Mutational analysis of a minibinder against the B12-binding domain of Methanosarcina barkeri trimethylamine corrinoid protein

Target sequence: LGTVAIGTIEGDIHSIGKDIVASMLNIAGFKVVDLGRDVPINTFVEKVKELKPQVVASSALMTTTMVNQIQIEEQLKEAGVRDQVKTMVGGAPVTQDWADKIGADIYGESANDAVAKVKAALNV

Starting binder sequence (68 residues): SERAQRKAEVIAFFDALEKNDGDEDVAYEEVRPHLSPEVRAIFDRFEANPEEYTFEDRLKQLEEYALR

Co-folded model of the target and the binder:
Amino acid sequence: LGTVAIGTIEGDIHSIGKDIVASMLNIAGFKVVDLGRDVPINTFVEKVKELKPQVVASSALMTTTMVNQIQIEEQLKEAGVRDQVKTMVGGAPVTQDWADKIGADIYGESANDAVAKVKAALNV
Amino acid sequence: SERAQRKAEVIAFFDALEKNDGDEDVAYEEVRPHLSPEVRAIFDRFEANPEEYTFEDRLKQLEEYALR
């Protein structure tokens, strides 16, 4: 159905929520490339260039780390690849309002919601 | 169908796991009454072999089962 690269954002070592989302996406038929946790911001960009995924997703579980999701958006634009990929954000402090504010394409409220929204965004 | 049932059971566990902040014991207890003997046997194997499976390994095993 498509490739999703997913990781927990730089400065954040929580992985459980991201792992559940990754598993649910895989069950739904997506190819999931799991970047791990505490993933440097530039690694998200490098993986978009390398893998050309349909979606790049970041999880943040602290208000102090969620600001780094802004940098993913900015660095994708600076690298000239922002239009190649849908961005998805999630995590306990992350909201639809935050996603709208930073310019992310998808807000995943739960793992089931994330799967449904990725399918919708990719027309699958 | 049998595949749809397998997916439904595994998804139910993952949903319970998410709602309970990753507490596998609580999640399993919530869904166990509705699980088939095959799925319960998978969890029995995890419990019997705690050194063999990390958390990520257990999710992968359930994921692979759902995709059969």

The site on the target was mostly helical, with nonpolar Ile16, Ile20, Met24, Ile27 and Ala111 alongside polar Asp19, Ser23, Asn26, Ser110 and Asn112. The starting binder met it with helices 1 and 4. All structures were computer models, and effects on binding were predicted from them rather than measured. Each trial mutated the best design so far, termed the reference, and was compared with it.

Trial 1. The L17W/L59T variant's predicted grip on the target was looser than the starting design's. Binder Leu17 had rested against target Ile20, and binder Leu59 against target Asp19, but the variant could not be placed reliably. Crowding by tryptophan or lost packing at the smaller threonine may have been responsible. Neither mutation was kept.

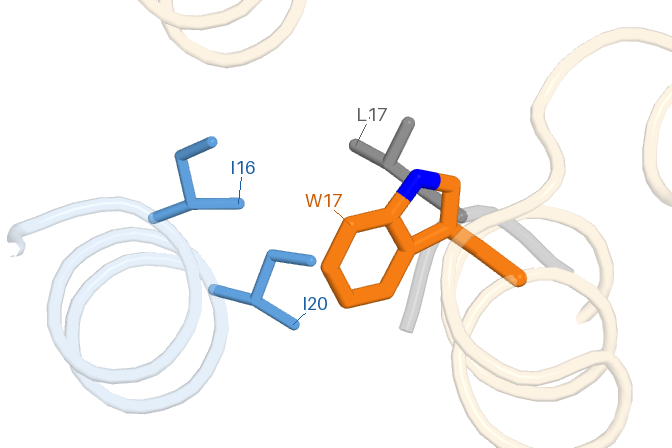
L17W, with the old side chain in gray, the new one in orange, and target Ile16 and Ile20 in blue. Only one of the repeated predictions is pictured each time, with dashes for its possible hydrogen bonds; the text counts only contacts that most of the models share.

Trial 2. The L59F/E63V variant was predicted to engage the target more strongly than the reference, and replaced it. In binder helix 4, Phe59 kept leucine's contact with target Asp19 and also reached Ile20. Binder Val63 gave up glutamate's hydrogen bond to target Asn26 and lay against Ser23 and Ile27. Binder Val10 and Phe14 gained contacts with target Ile27 and Ile20, respectively. Better burial of these isoleucines plausibly explained the pair's advantage.

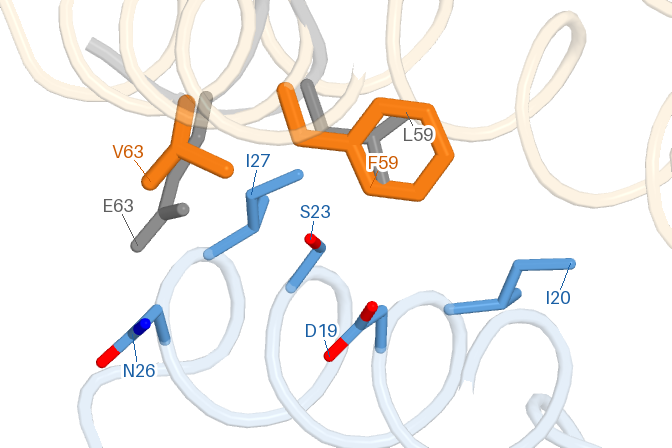
L59F/E63V with target Asp19, Ile20, Ser23, Asn26 and Ile27.

Trial 3. The binder carrying N49H/V63Q fell far short of the reference in predicted binding and was discarded. Binder Asn49, in a loop, had made no persistent contact, whereas Val63 had covered target Ser23 and Ile27. A polar amide may have suited that surface poorly, but no dependable binding arrangement emerged, and the loop mutation could also have contributed.

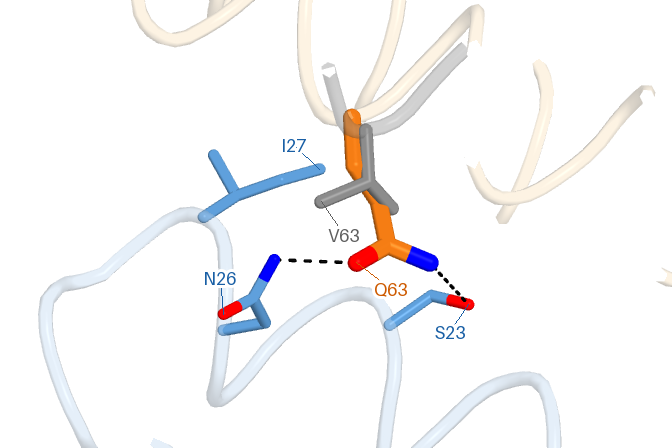
V63Q with target Ser23, Asn26 and Ile27.

Trial 4. The D15T variant's modelled grip was tighter than before, and the mutation was kept. Thr15, in binder helix 1, hydrogen-bonded to target Asn112 as aspartate had, and binder Ile11 regained a contact with target Met24. Threonine probably helped by supplying the bond without placing a charge near nonpolar surface.

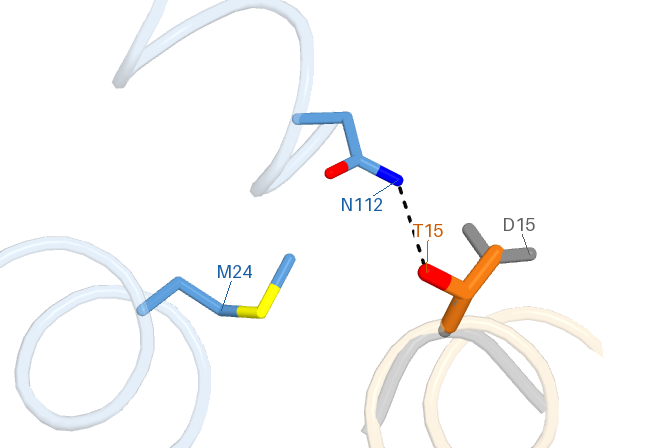
D15T with target Met24 and Asn112.

Trial 5. The F55T/E56Q variant was computed to engage the target more strongly and became the reference. In binder helix 4, Glu56 had sat near the like-charged target Asp19, to which neutral Gln56 now hydrogen-bonded. Binder Phe55 had leaned on that aspartate, whereas Thr55 only grazed target Ile16, and binder Phe59 lost contact with target Ile20. Exchanging repulsion for a hydrogen bond may have outweighed the lost packing.

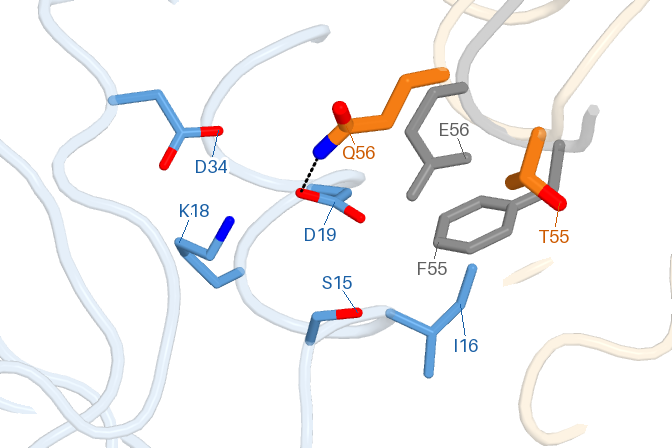
F55T/E56Q with target Ser15, Ile16, Lys18, Asp19 and Asp34.

Trial 6. The binder carrying E38A roughly matched the reference in predicted binding and was not adopted. Neither side chain at this helix 3 position made lasting contact with the target. Binder Val63 newly touched target Asn26, without evident benefit.

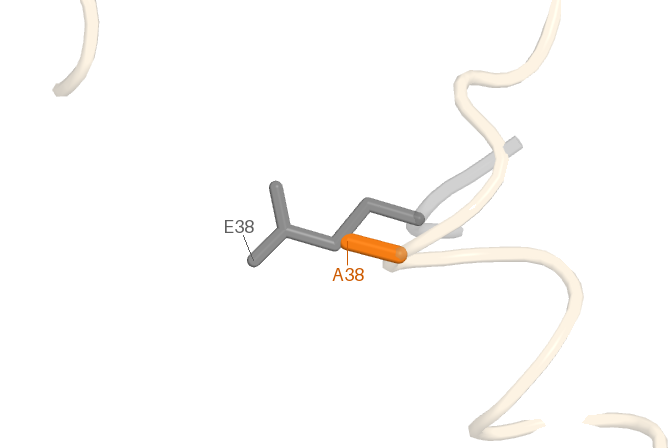
E38A, with no target residue near enough to draw.

Trial 7. The I11W/T55W variant's predicted grip was slightly looser, so the reference stood. Binder Trp11 kept isoleucine's contacts with target Met24 and Ile27 and extended to Asn112 and Val115. Binder Trp55 settled against target Ile16 and hydrogen-bonded to Asp19. Although further packing appeared nearby, binder Thr15 and Gln56 lost their hydrogen bonds, and Ala66 parted from target Ile27. The large rings apparently gained contacts at the expense of existing ones.

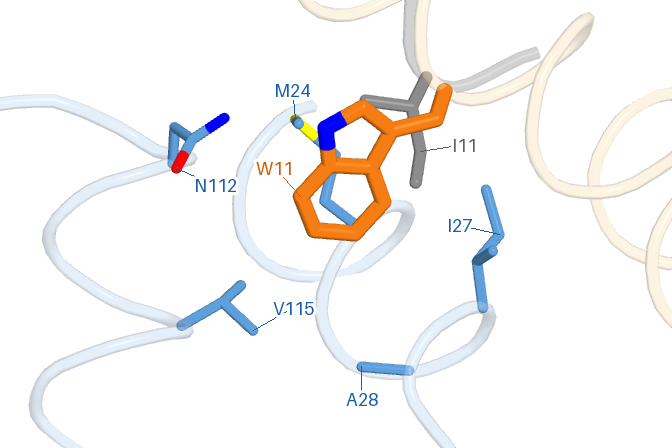
I11W with target Met24, Ile27, Ala28, Asn112 and Val115.

Trial 8. The K7Y/V63D variant was predicted to engage the target far less strongly than the reference and was dropped. Binder Lys7, in helix 1, and Val63 had both lain against target Ile27, and the variant's position on the target was uncertain. Burying a short, charged aspartate there would probably be costly, although its effect was not separated from the tyrosine's.

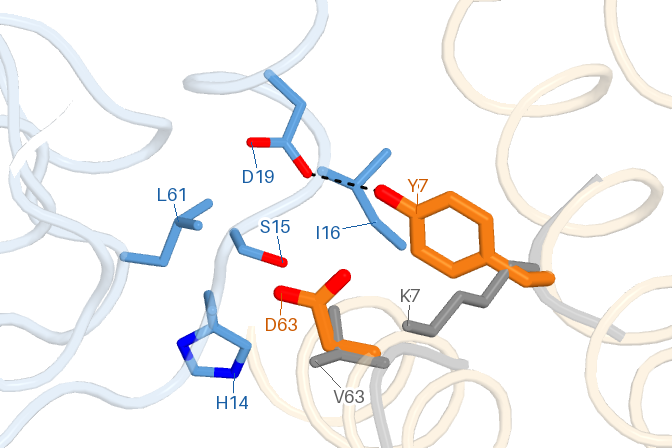
K7Y/V63D, with the old binder laid onto the new pose, and target His14, Ser15, Ile16, Asp19 and Leu61.

Trial 9. The binder carrying I11S/E47F underperformed the reference in modelled binding and was not kept. Binder Ser11 only skimmed target Met24 and Ile27, which isoleucine had covered, and binder Gln56 lost its bond to target Asp19. Position 47, in binder helix 3, made no stable contact before or after, so lost nonpolar packing at position 11 seemed the likelier cause.

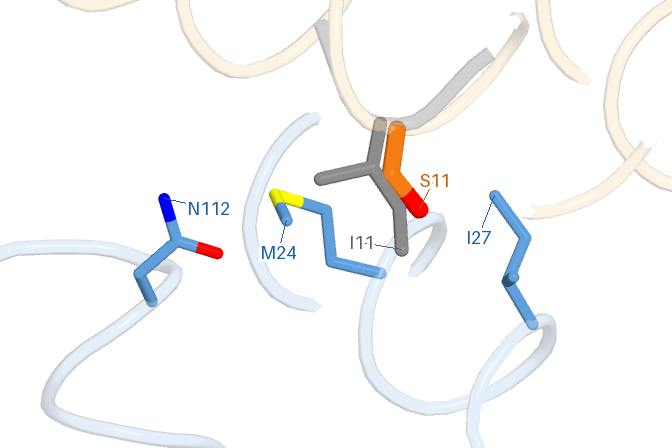
I11S with target Met24, Ile27 and Asn112.

Trial 10. The K7I/I11L variant's computed grip was far looser, and it was rejected. Both new side chains still met target Ile27, and binder Leu11 also retained target Met24. Binder Ala66 lost its contact with target Ile27, while binder Gln56 gained a hydrogen bond to target Asp34. These modest shifts did not explain so large a decline.

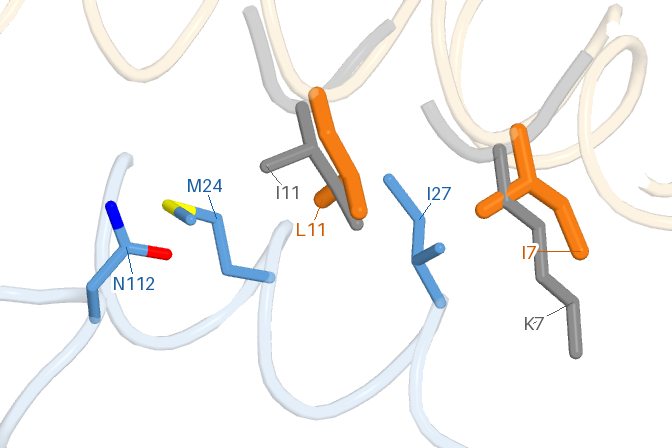
K7I/I11L with target Met24, Ile27 and Asn112.

Trial 11. The Q5R/L67N variant was predicted to engage the target slightly more strongly and became the reference. In binder helix 4, Asn67 traded leucine's packing against target Ile27 for a hydrogen bond to target Asn26, a natural pairing of amides. Binder Arg5, like the glutamine before it, lay outside the interface. Binder Lys7 gained a hydrogen bond to the target's Ile27 backbone, and binder Val63 reached target Asn26. The added bonds may have supplied the small gain.

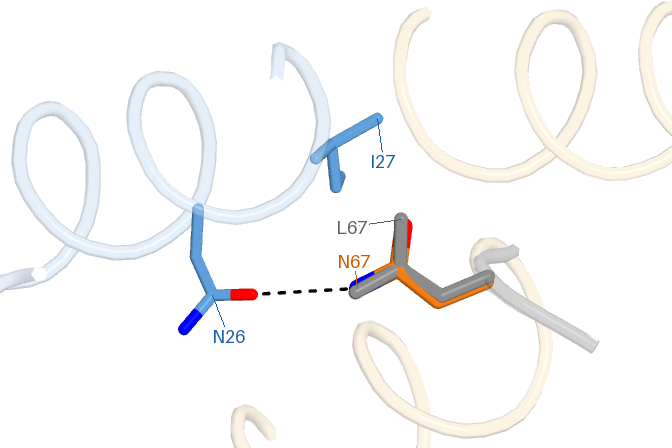
L67N with target Asn26 and Ile27.

Trial 12. The binder carrying V10A/V63I about matched the reference in predicted binding and was set aside. Binder Ile63 covered target Ser23, Asn26 and Ile27 as valine had. In helix 1, the smaller Ala10 scarcely reached target Ile27, and binder Phe14 lost target Ile20. Those losses were either minor or offset by the larger isoleucine.

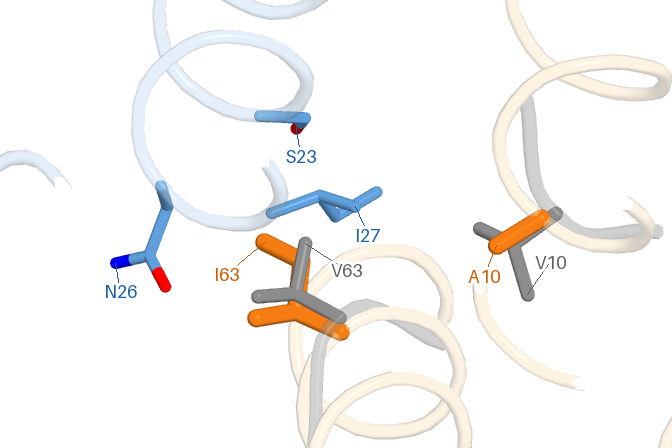
V10A/V63I with target Ser23, Asn26 and Ile27.

Trial 13. The Q56E/V63R variant's modelled grip was no appreciably tighter or looser, leaving the reference unchanged. Binder Gln56 by now only brushed target Asp19 and Asp34, and Glu56 made no persistent contact. Binder Arg63 lost target Ile27 but stayed against Ser23 and Asn26, hydrogen-bonding to the serine. Its long, flexible chain may have allowed packing while keeping the charge solvated.

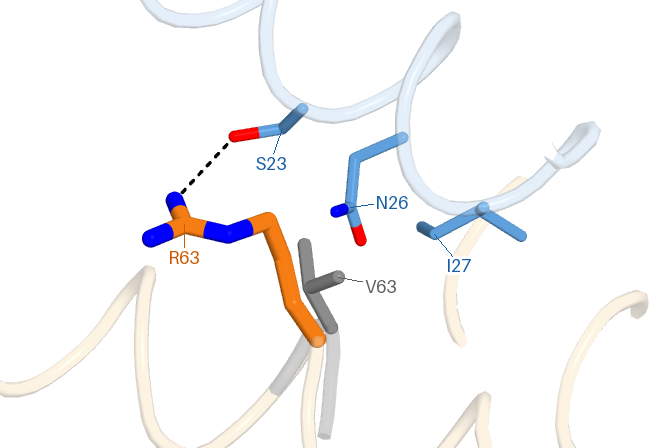
V63R with target Ser23, Asn26 and Ile27.

Trial 14. The I11V/Q56E variant was expected to engage the target about as strongly as the reference and was not retained. Binder Val11 kept target Met24 but no longer reached Ile27, while binder Glu56 again lost glutamine's marginal contacts. A smaller branched, nonpolar side chain thus appeared adequate at position 11.

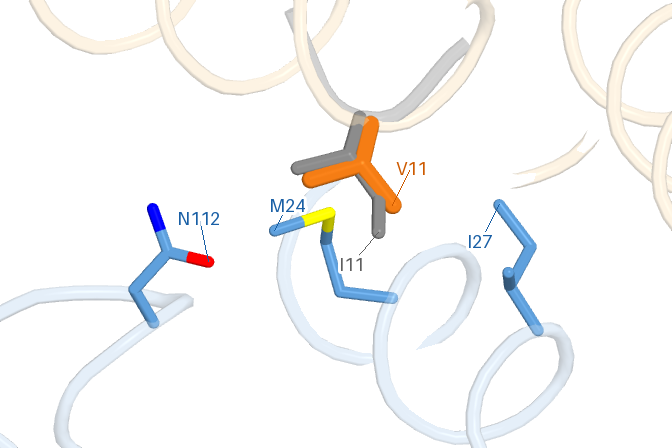
I11V with target Met24, Ile27 and Asn112.

Trial 15. The binder carrying E9Q/V39L outperformed the reference in predicted binding and replaced it. Neither position 9, in helix 1, nor position 39, in helix 3, touched the target consistently before or after. The contacts offered no explanation, although altered surface charge or internal packing could have acted indirectly.

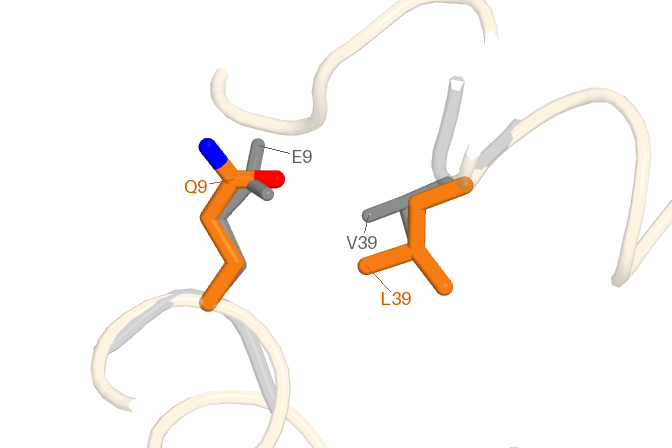
E9Q/V39L, with no target residue near enough to draw.

Trial 16. The K19R/R45E variant's predicted grip was essentially unchanged, and the reference stood. Binder positions 19 and 45, in helices 1 and 3, remained outside the interface, which may explain why even a charge reversal was tolerated.

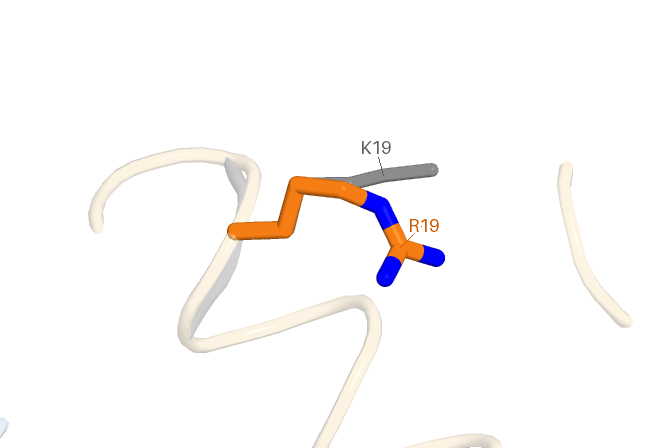
K19R, with no target residue near enough to draw.

Trial 17. The E2A/A12D variant was computed to engage the target slightly less strongly and was dropped. Neither helix 1 position held a target contact in either design. Aspartate favors helices much less than alanine does, so an effect on the binder's own structure was possible.

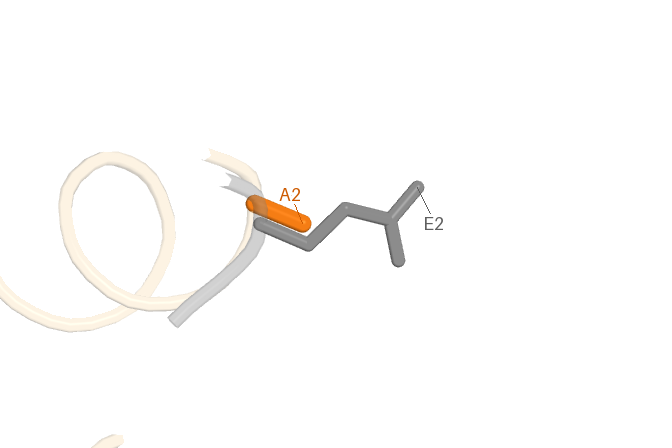
E2A, with no target residue near enough to draw.

Trial 18. The binder carrying I11S/K19R slightly underperformed the reference in modelled binding and was not kept. Binder Ser11 again made only glancing contact with target Met24 and Ile27, while binder Arg19 stayed off the interface. As K19R had been tolerated in trial 16, lost isoleucine packing was the more probable cause.

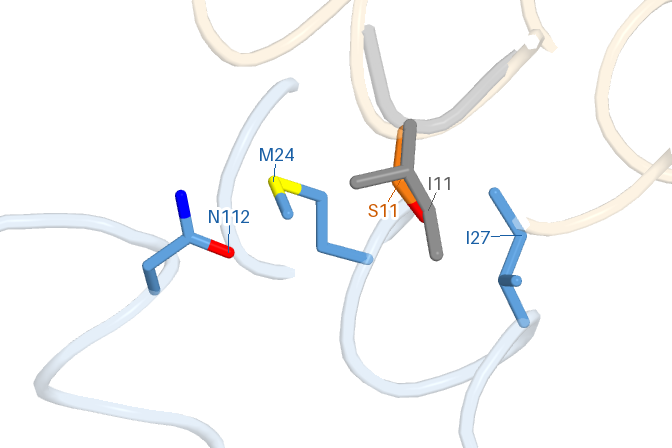
I11S with target Met24, Ile27 and Asn112.

Trial 19. The A12D variant's predicted grip was looser than before, and it was rejected. Binder position 12 made no lasting target contact, and a new contact between binder Leu17 and target Ile16 did not account for the decline. As in trial 17, aspartate may have destabilized helix 1.

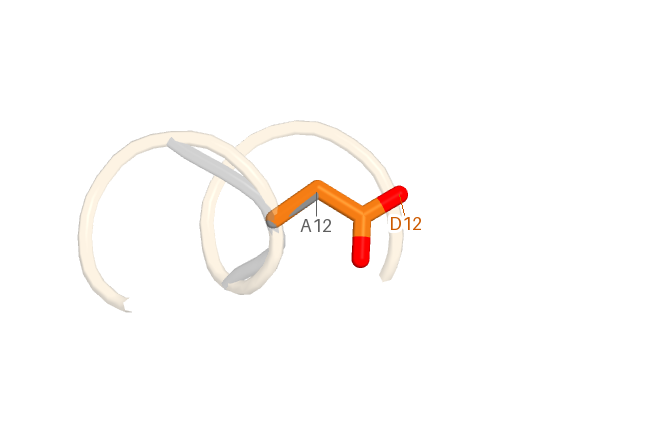
A12D, with no target residue near enough to draw.

The best design came from trial 15 and carried Q5R/E9Q/D15T/V39L/F55T/E56Q/L59F/E63V/L67N. Its interface was modelled with confidence, and its predicted binding was far better than the starting design's.

Final binder sequence: SERARRKAQVIAFFTALEKNDGDEDVAYEEVRPHLSPELRAIFDRFEANPEEYTTQDRFKQLVEYANR

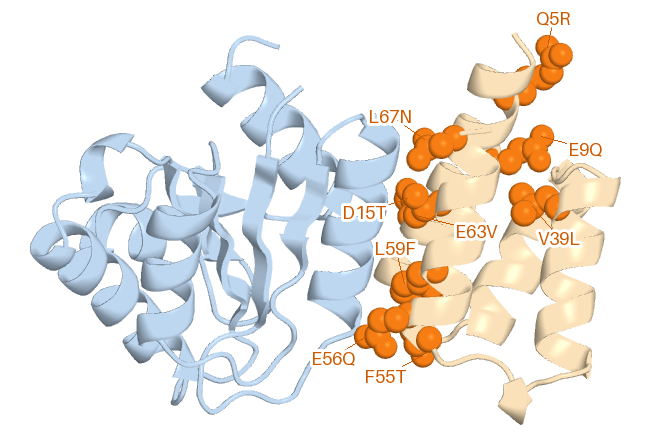
The final complex, with the target in pale blue, the binder in pale orange and the side chains that differ from the start as orange spheres.

Overall, the predictions favored nonpolar cover for target Ile20, Met24 and Ile27, supplied by binder Val10, Ile11, Phe14, Leu17, Val63 and Ala66, with binder Phe59 against target Ile16 and Asp19. Isoleucine or valine suited binder positions 11 and 63, although arginine was also tolerated at 63. Around this patch they favored hydrogen bonds, from binder Lys7 and Glu18 to the backbones of target Ile27 and Ala111, and from neutral binder Thr15, Gln56 and Asn67 to target Asn112, Asp19 and Asn26, respectively. The preference at position 56 appeared weak, since later variants tolerated glutamate.

The predictions disfavored aspartate at binder position 12, even without direct contact. They also disfavored variants with serine at 11, aspartate or glutamine at 63, tryptophans added to the interface, or K7I/I11L, although each of these mutations was tested only as part of a pair.